The binder covered a mostly helical surface on the NAD-specific glutamate dehydrogenase of Caminibacter mediatlanticus. There, a short loop and the helix following it lay beside a helical stretch from much later in the chain, forming a patch of nonpolar side chains bordered by lysines and glutamates. The binder was a 64-residue helical minibinder. All structures and binding outcomes described here were computed, and none was measured.

Target sequence: MKARYEYAKKGGNINLDSIDNSAGVNISDYEVNMKIILNKLVDEKKLTENYKNNILKELTNEVVKKVLTNSSLQSKHLSIKNPTKEEIINILNILDNTDFFKREYFYLPNNDSIDLIFKNNKIIRPAYAIIMLYNKIYKKRYLLKNNLATDEKYLFEYFPKTFVKMFRNEILNHPLKKEIIATQMVK

Starting binder sequence: MTAAERSYRRRALILVEVVAEDPGTYEAADRILSRAIESGELPPDSQEFMRRVRRRALEAYRRQ

Computed backbone of the complex, before any changes:
């Protein structure tokens, strides 16, 4: 009994990490995605290891600013939006049909008990944050599965402007190009 | 000139353009250029080229 509850509290992370790896890129991967490009250039002897580390060090502050801005906008969005019970039920019904989401992992109610996550006709923030997180994962997988993550504008908006100017062609040939685009499309 | 030297020189010239377009990029650009110069990885001709480019980045910044 206790092991089942402990697993339910933690199990989403284990299962999500396995599922999320196929969906691609999260916000903590900015440095990794720059390294993919820079390491290839080092392997091709077009940059040195020292130059790669120099670029990463100096552009990481710009990446931190992007991360903090995105986090702030998401927090503001959660505070302003007030979805209806019907809208939340529709999202949960879609998520129920995926292989990466179960309501019981997060103590989310069935449809008949949806009122339990509403207070004064407003969804409680912890439930809303979880539901929106998995809805973004669903949308990203949908975009990738249907080959809809193709607009390179999102790719150039992802990387720091300086990095884009320095490495434009390498970015266009990034092995995770579609995953990066999908991540930007669902933000 | 090696492929790495050509890459260093080209990307240094791009950093001047970046600073000219957005002066907020100057400190990062200056540190990138300075560390490349100080690395000891470039022969004297390329170090001098990088120093000239670093001065151009400063001038581009000051025109703002």
């Amino acid at each position: 009994m206790k092991a089942r509850y402990e697993y339910a509290k933690k199990g989403g992370n284990i299962n999500l990490d396995s599922i999320d790896n196929s969906a691609g890129v999260n916000i903590s991967d900015y440095e990794v995605n720059m390294k993919i490009i820079l390491n290839k250039l080092v392997d091709e002897k077009k940059l040195t290891e020292n130059y790669k580390n120099n670029i990463l060090k100096e552009l990481t502050n710009e990446v931190v600013k992007k991360v903090l801005t995105n986090s702030s906008l998401q927090s503001k969005h959660l505070s302003i939006k007030n979805p209806t019970k019907e809208e939340i039920i529709n999202i949960l019904n879609i998520l129920d049909n995926t292989d990466f989401f179960k309501r019981e992992y997060f103590y989310l109610p069935n449809n008949d008990s949806i009122d339990l996550i509403f207070k004064n006709n407003k969804i409680i923030r912890p439930a809303y944050a979880i539901i929106m997180l998995y809805n973004k994962i669903y949308k990203k997988r949908y975009l990738l599965k249907n080959n809809l993550a193709t607009d390179e504008k999102y790719l150039f908006e992802y990387f720091p402007k300086t990095f884009v100017k320095m490495f434009r062609n390498e970015i266009l040939n990034h092995p995770l190009k579609k995953e990066i685009i999908a991540t930007q499309m669902v933000k | 000139m090696t492929a790495a030297e050509r890459s260093y020189r080209r990307r240094a010239l791009i950093l001047v353009e970046v600073v000219a377009e957005d002066p907020g990029t100057y400190e990062a650009a200056d540190r990138i250029l300075s560390r490349a110069i100080e690395s000891g990885e470039l022969p004297p001709d390329s170090q001098e080229f990088m120093r000239r480019v670093r001065r151009r980045a400063l001038e581009a910044y000051r025109r703002q």

At the start, the binder's first helix ran from the target's loop at Lys46 and Thr48, past Tyr51, to Thr162, Lys165, Met166 and Phe167. Its second helix faced target Tyr51, Asn54, Lys57 and Glu58. Each replacement was made in the working design, meaning the best binder up to that point.

## Design 1: Ala28→Gly and Arg31→Leu

Ala28→Gly and Arg31→Leu, both in the binder's second helix, together came out behind in the prediction. Arg31 had rested against target Glu58 and formed a salt bridge with it, while Ala28 only grazed that residue. The variant could not be placed reliably on the target. Leucine cannot pair with a charge and glycine tends to loosen helices, so either replacement may have contributed.

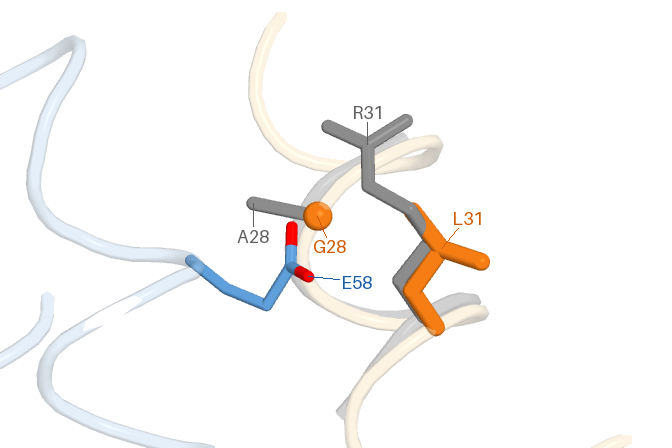
Arg31→Leu and Ala28→Gly, with old side chains in gray, new ones in orange and target Glu58 in blue. Throughout, dashed lines are the polar contacts of just the one model drawn; the text follows the consensus of the predictions, so the two can differ.

## Design 2: Arg31→His

With Arg31→His alone, predicted binding was essentially unchanged, and the starting sequence was retained. Histidine is shorter than arginine and mostly neutral, making it a less natural partner for target Glu58. No dependable pose emerged to show why the exchange cost so little.

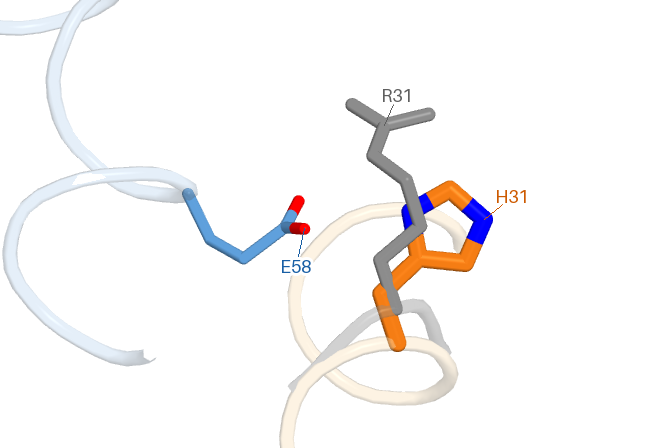
Arg31→His beside target Glu58.

## Design 3: Ala4→Asp

Ala4→Asp, near the beginning of the first helix, was predicted to weaken binding. The alanine had made glancing contact with target Lys45 and Lys46. An acid might seem suited to those neighbors, but the variant's placement was uncertain. Possibly this position faced the lysines' hydrocarbon stems more than their charged tips.

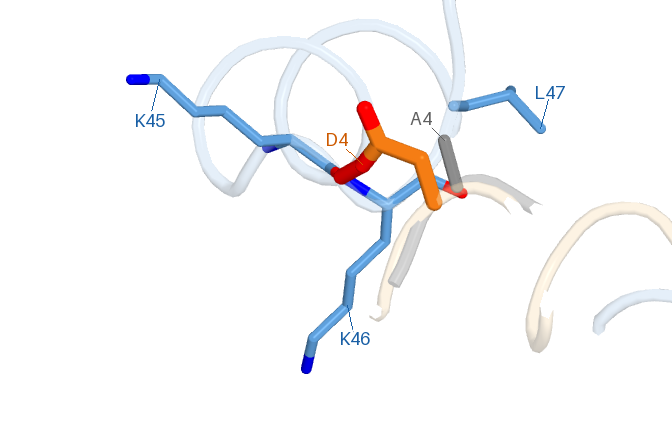
Ala4→Asp with target Lys45, Lys46 and Leu47.

## Design 4: Tyr8→Phe

The binder carrying Tyr8→Phe was predicted to bind worse. From the first helix, Tyr8 had hydrogen-bonded to target Thr48 and leaned on Tyr51. Phenylalanine kept the ring without the hydroxyl, and no trustworthy arrangement of the complex was found. A bulky ring may have been a poor fit here unless a hydrogen bond compensated for it.

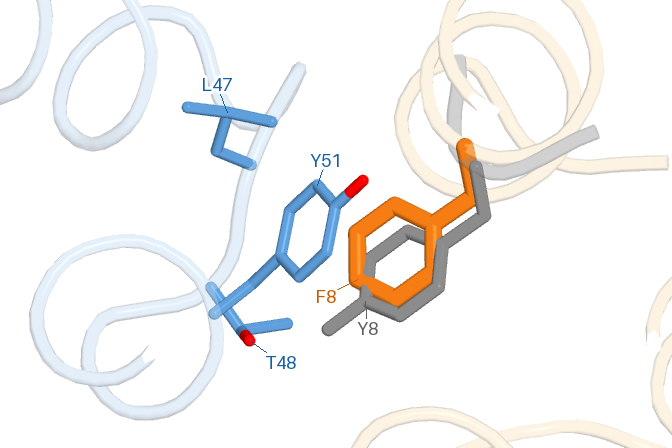
Tyr8→Phe near target Leu47, Thr48 and Tyr51.

## Design 5: Ala4→Ile

Ala4→Ile was predicted to strengthen binding greatly, and this became the working design. Where alanine had scarcely reached the target loop, isoleucine settled against Lys45, Lys46 and Thr48. Its branched, nonpolar side chain probably filled space along the carbon-rich parts of those residues. Elsewhere, binder Ala36 lost its contact with target Tyr51.

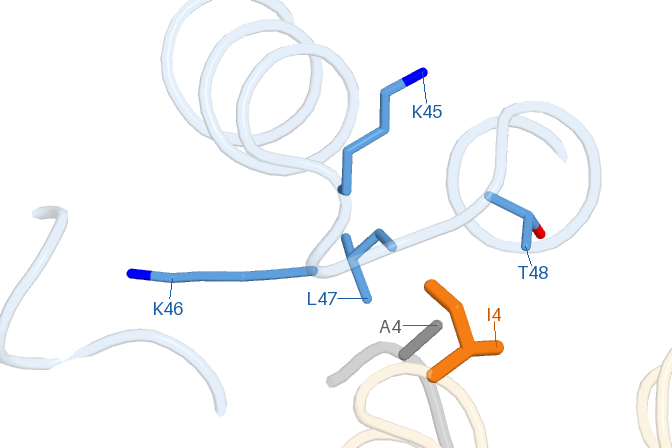
Ala4→Ile with target Lys45, Lys46, Leu47 and Thr48.

## Design 6: Ile4→Asn and Tyr8→Phe

Combining Ile4→Asn with Tyr8→Phe was predicted to be severely damaging. Asparagine put a polar amide where isoleucine had lain along target Lys45, Lys46 and Thr48, and phenylalanine removed the hydroxyl that bonded to Thr48. The new contacts could not be established. Both replacements plausibly disturbed the hold on the same loop, though their shares could not be separated.

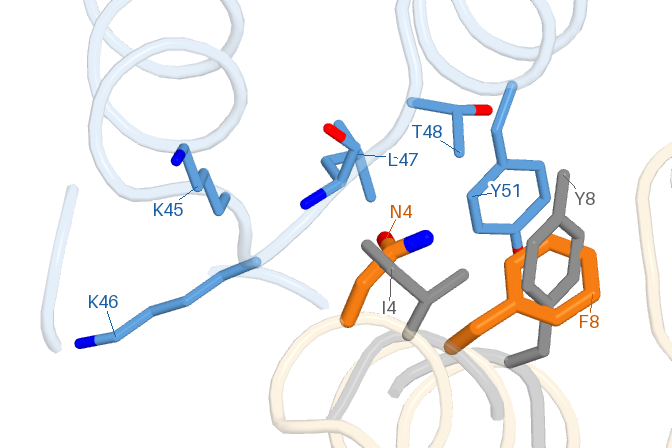
Ile4→Asn and Tyr8→Phe with target Lys45, Lys46, Leu47, Thr48 and Tyr51.

## Design 7: Ile4→Trp and Leu15→Ile

Ile4→Trp with Leu15→Ile came out far behind in the prediction. Ile4 had fitted against the target loop and Leu15 against target Met166, whereas the variant had no well-defined pose. Tryptophan may have been too large for the loop, or isoleucine, which branches close to the backbone, may have met the methionine poorly. Keeping both positions hydrophobic was not enough.

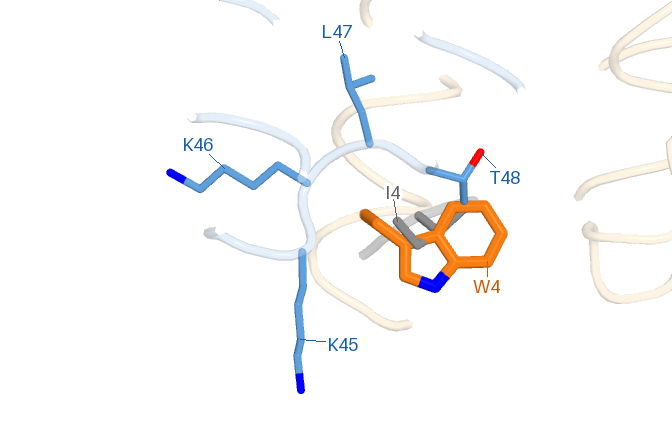
Ile4→Trp beside target Lys45, Lys46, Leu47 and Thr48.

## Design 8: Glu21→Leu

Glu21→Leu was predicted to destabilize the complex. Near the far end of the first helix, the glutamate had formed a salt bridge with target Lys165, which leucine merely brushed. The likely cost was giving up a charge pair with little nonpolar contact in return.

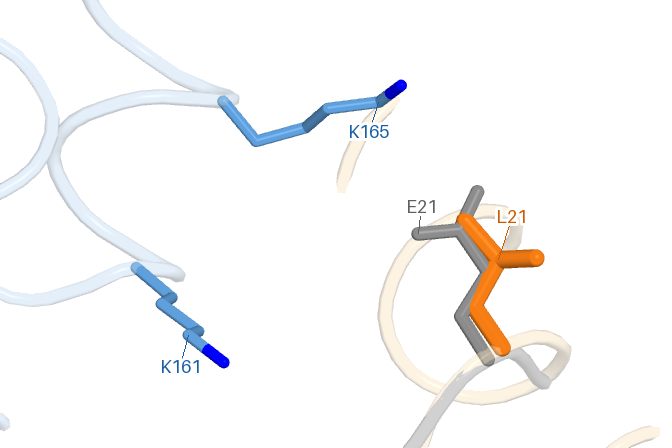
Glu21→Leu with target Lys161 and Lys165.

## Design 9: Ser7→Glu

Ser7→Glu was predicted to be tolerated, with no clear gain, and was not kept. The serine, in the first helix, had hydrogen-bonded to the backbone of target Lys46. Glutamate lay against that lysine instead, and binder Glu41 gained a hydrogen bond to target Asn50. These changes may have roughly cancelled.

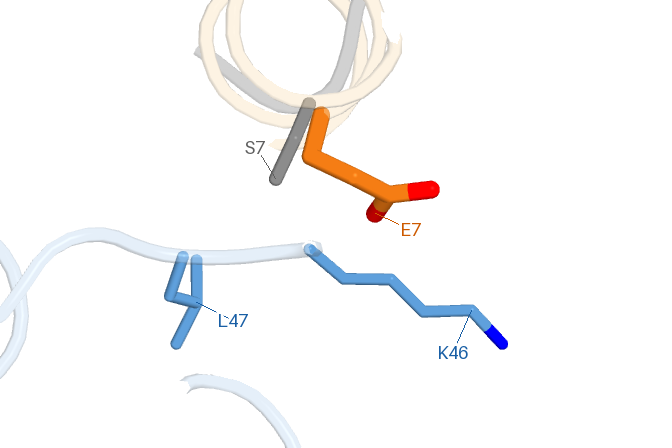
Ser7→Glu next to target Lys46 and Leu47.

## Design 10: Arg35→Leu

After Arg35→Leu in the second helix, the binder was predicted to bind worse. Arginine had stretched along target Asn54 and Lys57 and paired with Glu58. Leucine removed the positive charge near Lys57 but kept only the Asn54 contact, and the backbone hydrogen bond from binder Ile32 to Asn54 also disappeared. Those losses apparently outweighed any relief from repulsion.

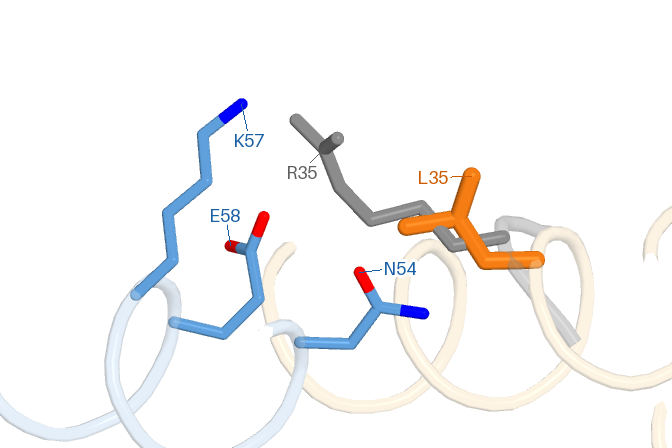
Arg35→Leu with target Asn54, Lys57 and Glu58.

## Design 11: Ala3→Tyr

Ala3→Tyr came out level in the prediction, leaving the working design as it was. At the tip of the first helix, alanine had just reached target Lys45, while tyrosine rested on Lys46. This peripheral contact may have been too exposed to water to add much.

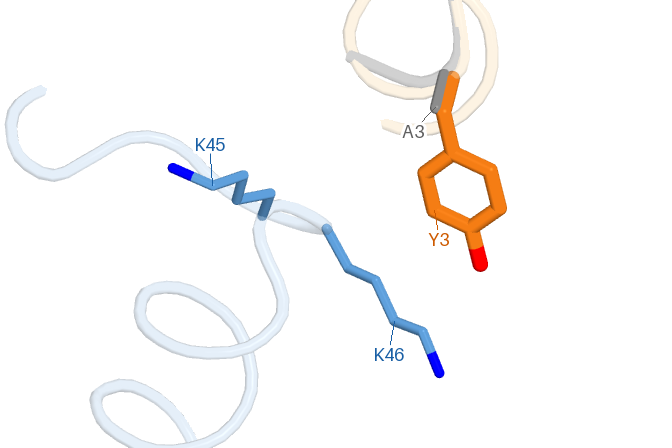
Ala3→Tyr near target Lys45 and Lys46.

## Design 12: Glu21→Val and Arg31→Ala

Together, Glu21→Val and Arg31→Ala were predicted to weaken binding. Valine gave up the salt bridge to target Lys165 and made no lasting contact of its own. Arg31 touched target Glu58 without a salt bridge in this working design, and alanine preserved that touch. The lost charge pair was the more evident explanation, consistent with Design 8, but a cost from Ala31 could not be excluded.

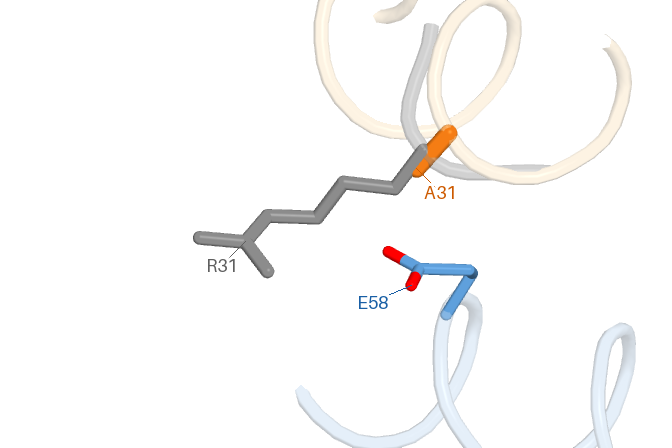
Arg31→Ala beside target Glu58.

## Design 13: Arg11→Tyr and Ser39→Ala

Arg11→Tyr with Ser39→Ala left predicted binding about the same, and the pair was not adopted. Midway along the first helix, tyrosine lost arginine's hydrogen bond to the backbone of target Met166, stayed against Met166 and Phe167, and reached Leu47. Binder position 39 only skimmed target Asn50 with either side chain. Binder Asp22 also gained a salt bridge to target Lys161, and binder Ala36 returned to target Tyr51, yet the additions brought no net benefit.

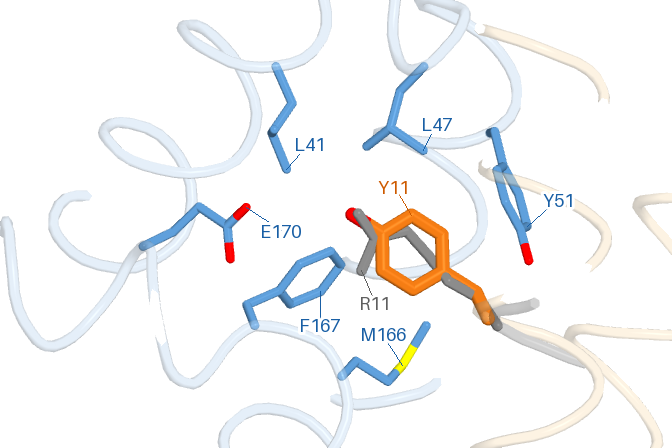
Arg11→Tyr among target Leu41, Leu47, Tyr51, Met166, Phe167 and Glu170.

## Design 14: Arg11→Tyr and Arg56→Glu

Arg11→Tyr with Arg56→Glu was predicted to be advantageous, and both entered the working design. Tyrosine again gave up the backbone hydrogen bond, this time nestling among target Leu47, Tyr51, Met166 and Phe167, a largely nonpolar group suited to an aromatic ring. Binder Leu15 lost contact with target Met166.

Position 56, in the binder's third helix, had no persistent target contact before or after. It might have acted through overall charge or the binder's fold, but the contacts did not settle why this pair outperformed Design 13, and neither replacement could be credited alone.

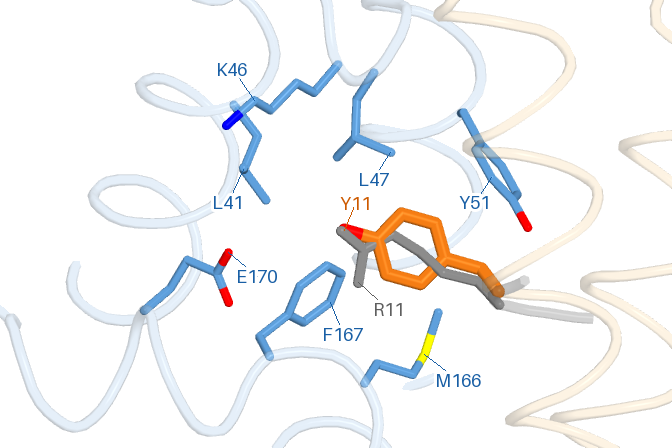
Arg11→Tyr among target Leu41, Lys46, Leu47, Tyr51, Met166, Phe167 and Glu170.

## Design 15: Tyr8→Leu

Tyr8→Leu came out ahead in the prediction and was carried forward. Leucine surrendered the hydrogen bond to target Thr48, but lay against both Leu47 and Tyr51 and made a backbone hydrogen bond to Tyr51. Binder Ser7 and Leu15 regained close contact with target Lys46 and Met166, respectively. Meanwhile, binder Ile4 left Lys46, and binder Ile32 lost its Tyr51 contact and its backbone bond to target Asn54.

Phenylalanine had also lacked the hydroxyl and had fallen behind, although in an earlier background. Leucine's smaller, nonplanar shape may therefore have mattered more than hydrophobicity alone.

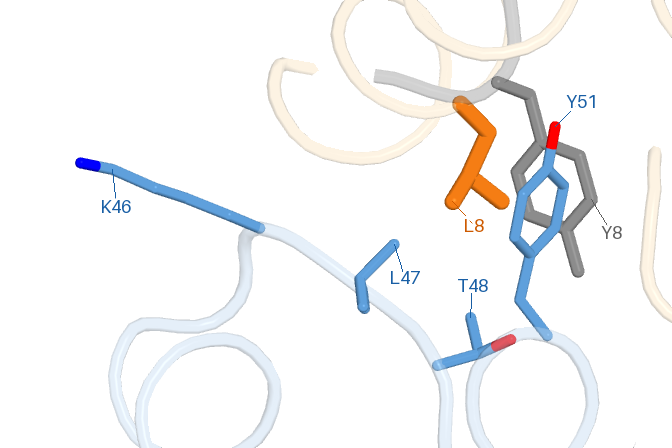
Tyr8→Leu with target Lys46, Leu47, Thr48 and Tyr51.

## Design 16: Ala12→Val and Ala28→Lys

Ala12→Val and Ala28→Lys were jointly predicted to destabilize the complex severely, and neither was kept. Valine, like alanine, hardly met target Tyr51. Lysine traded faint contacts with target Glu58 and Leu59 for a salt bridge to Glu62. However, binder Leu8 lost its backbone bond to Tyr51, and binder Val18 and Ile32 came away from target Thr162 and Ile55, respectively. One or both larger side chains may have shifted the helices out of their close fit.

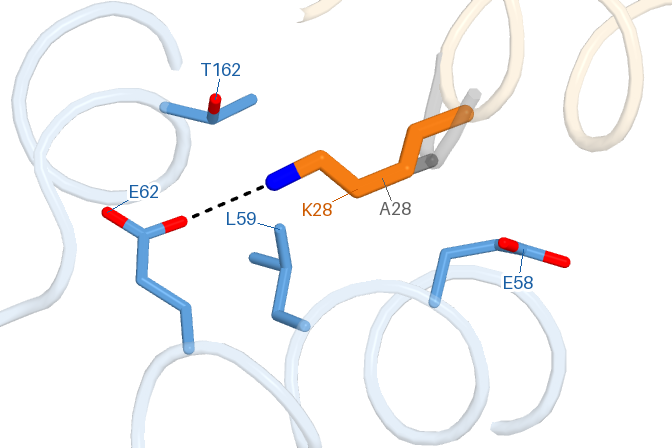
Ala28→Lys with target Glu58, Leu59, Glu62 and Thr162.

## The resulting binder

Design 15 was the best overall and was predicted to bind far better than the starting sequence, with a confidently modelled interface. It carried Ala4→Ile, Tyr8→Leu, Arg11→Tyr and Arg56→Glu.

Final binder sequence: MTAIERSLRRYALILVEVVAEDPGTYEAADRILSRAIESGELPPDSQEFMRRVRREALEAYRRQ

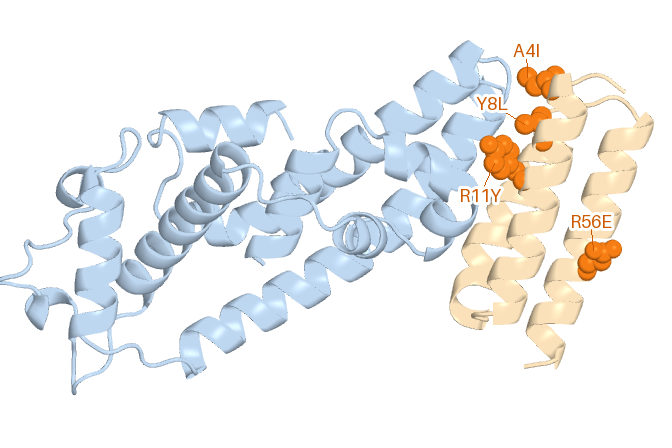
The whole final complex, with the target in pale blue, the binder in pale orange and side chains that differ from the start as orange spheres.

## What the predictions favored

The predictions favored a well-fitted nonpolar face on the binder's first helix: isoleucine at position 4 against the target loop, and leucine at 8 against target Leu47 and Tyr51. Tyrosine at 11 linked that patch to target Met166 and Phe167, though its benefit appeared only alongside binder Glu56. Binder Ile14, Leu15 and Val18 continued the face, with Ile32 and Ala36 contributing from the second helix and Glu41 bonding to target Thr48, but none of these was varied alone.

Around this core, the predictions favored an acid at binder position 21 for target Lys165 and arginine at 35 for target Glu58. Binder positions 3, 7 and 31 each tolerated a replacement. The choices to avoid were aspartate at 4, phenylalanine at 8 and leucine in place of the charges at 21 or 35. Paired replacements also cautioned against asparagine or tryptophan at 4, and against enlarging the alanines at 12 and 28 together, even when that added a salt bridge.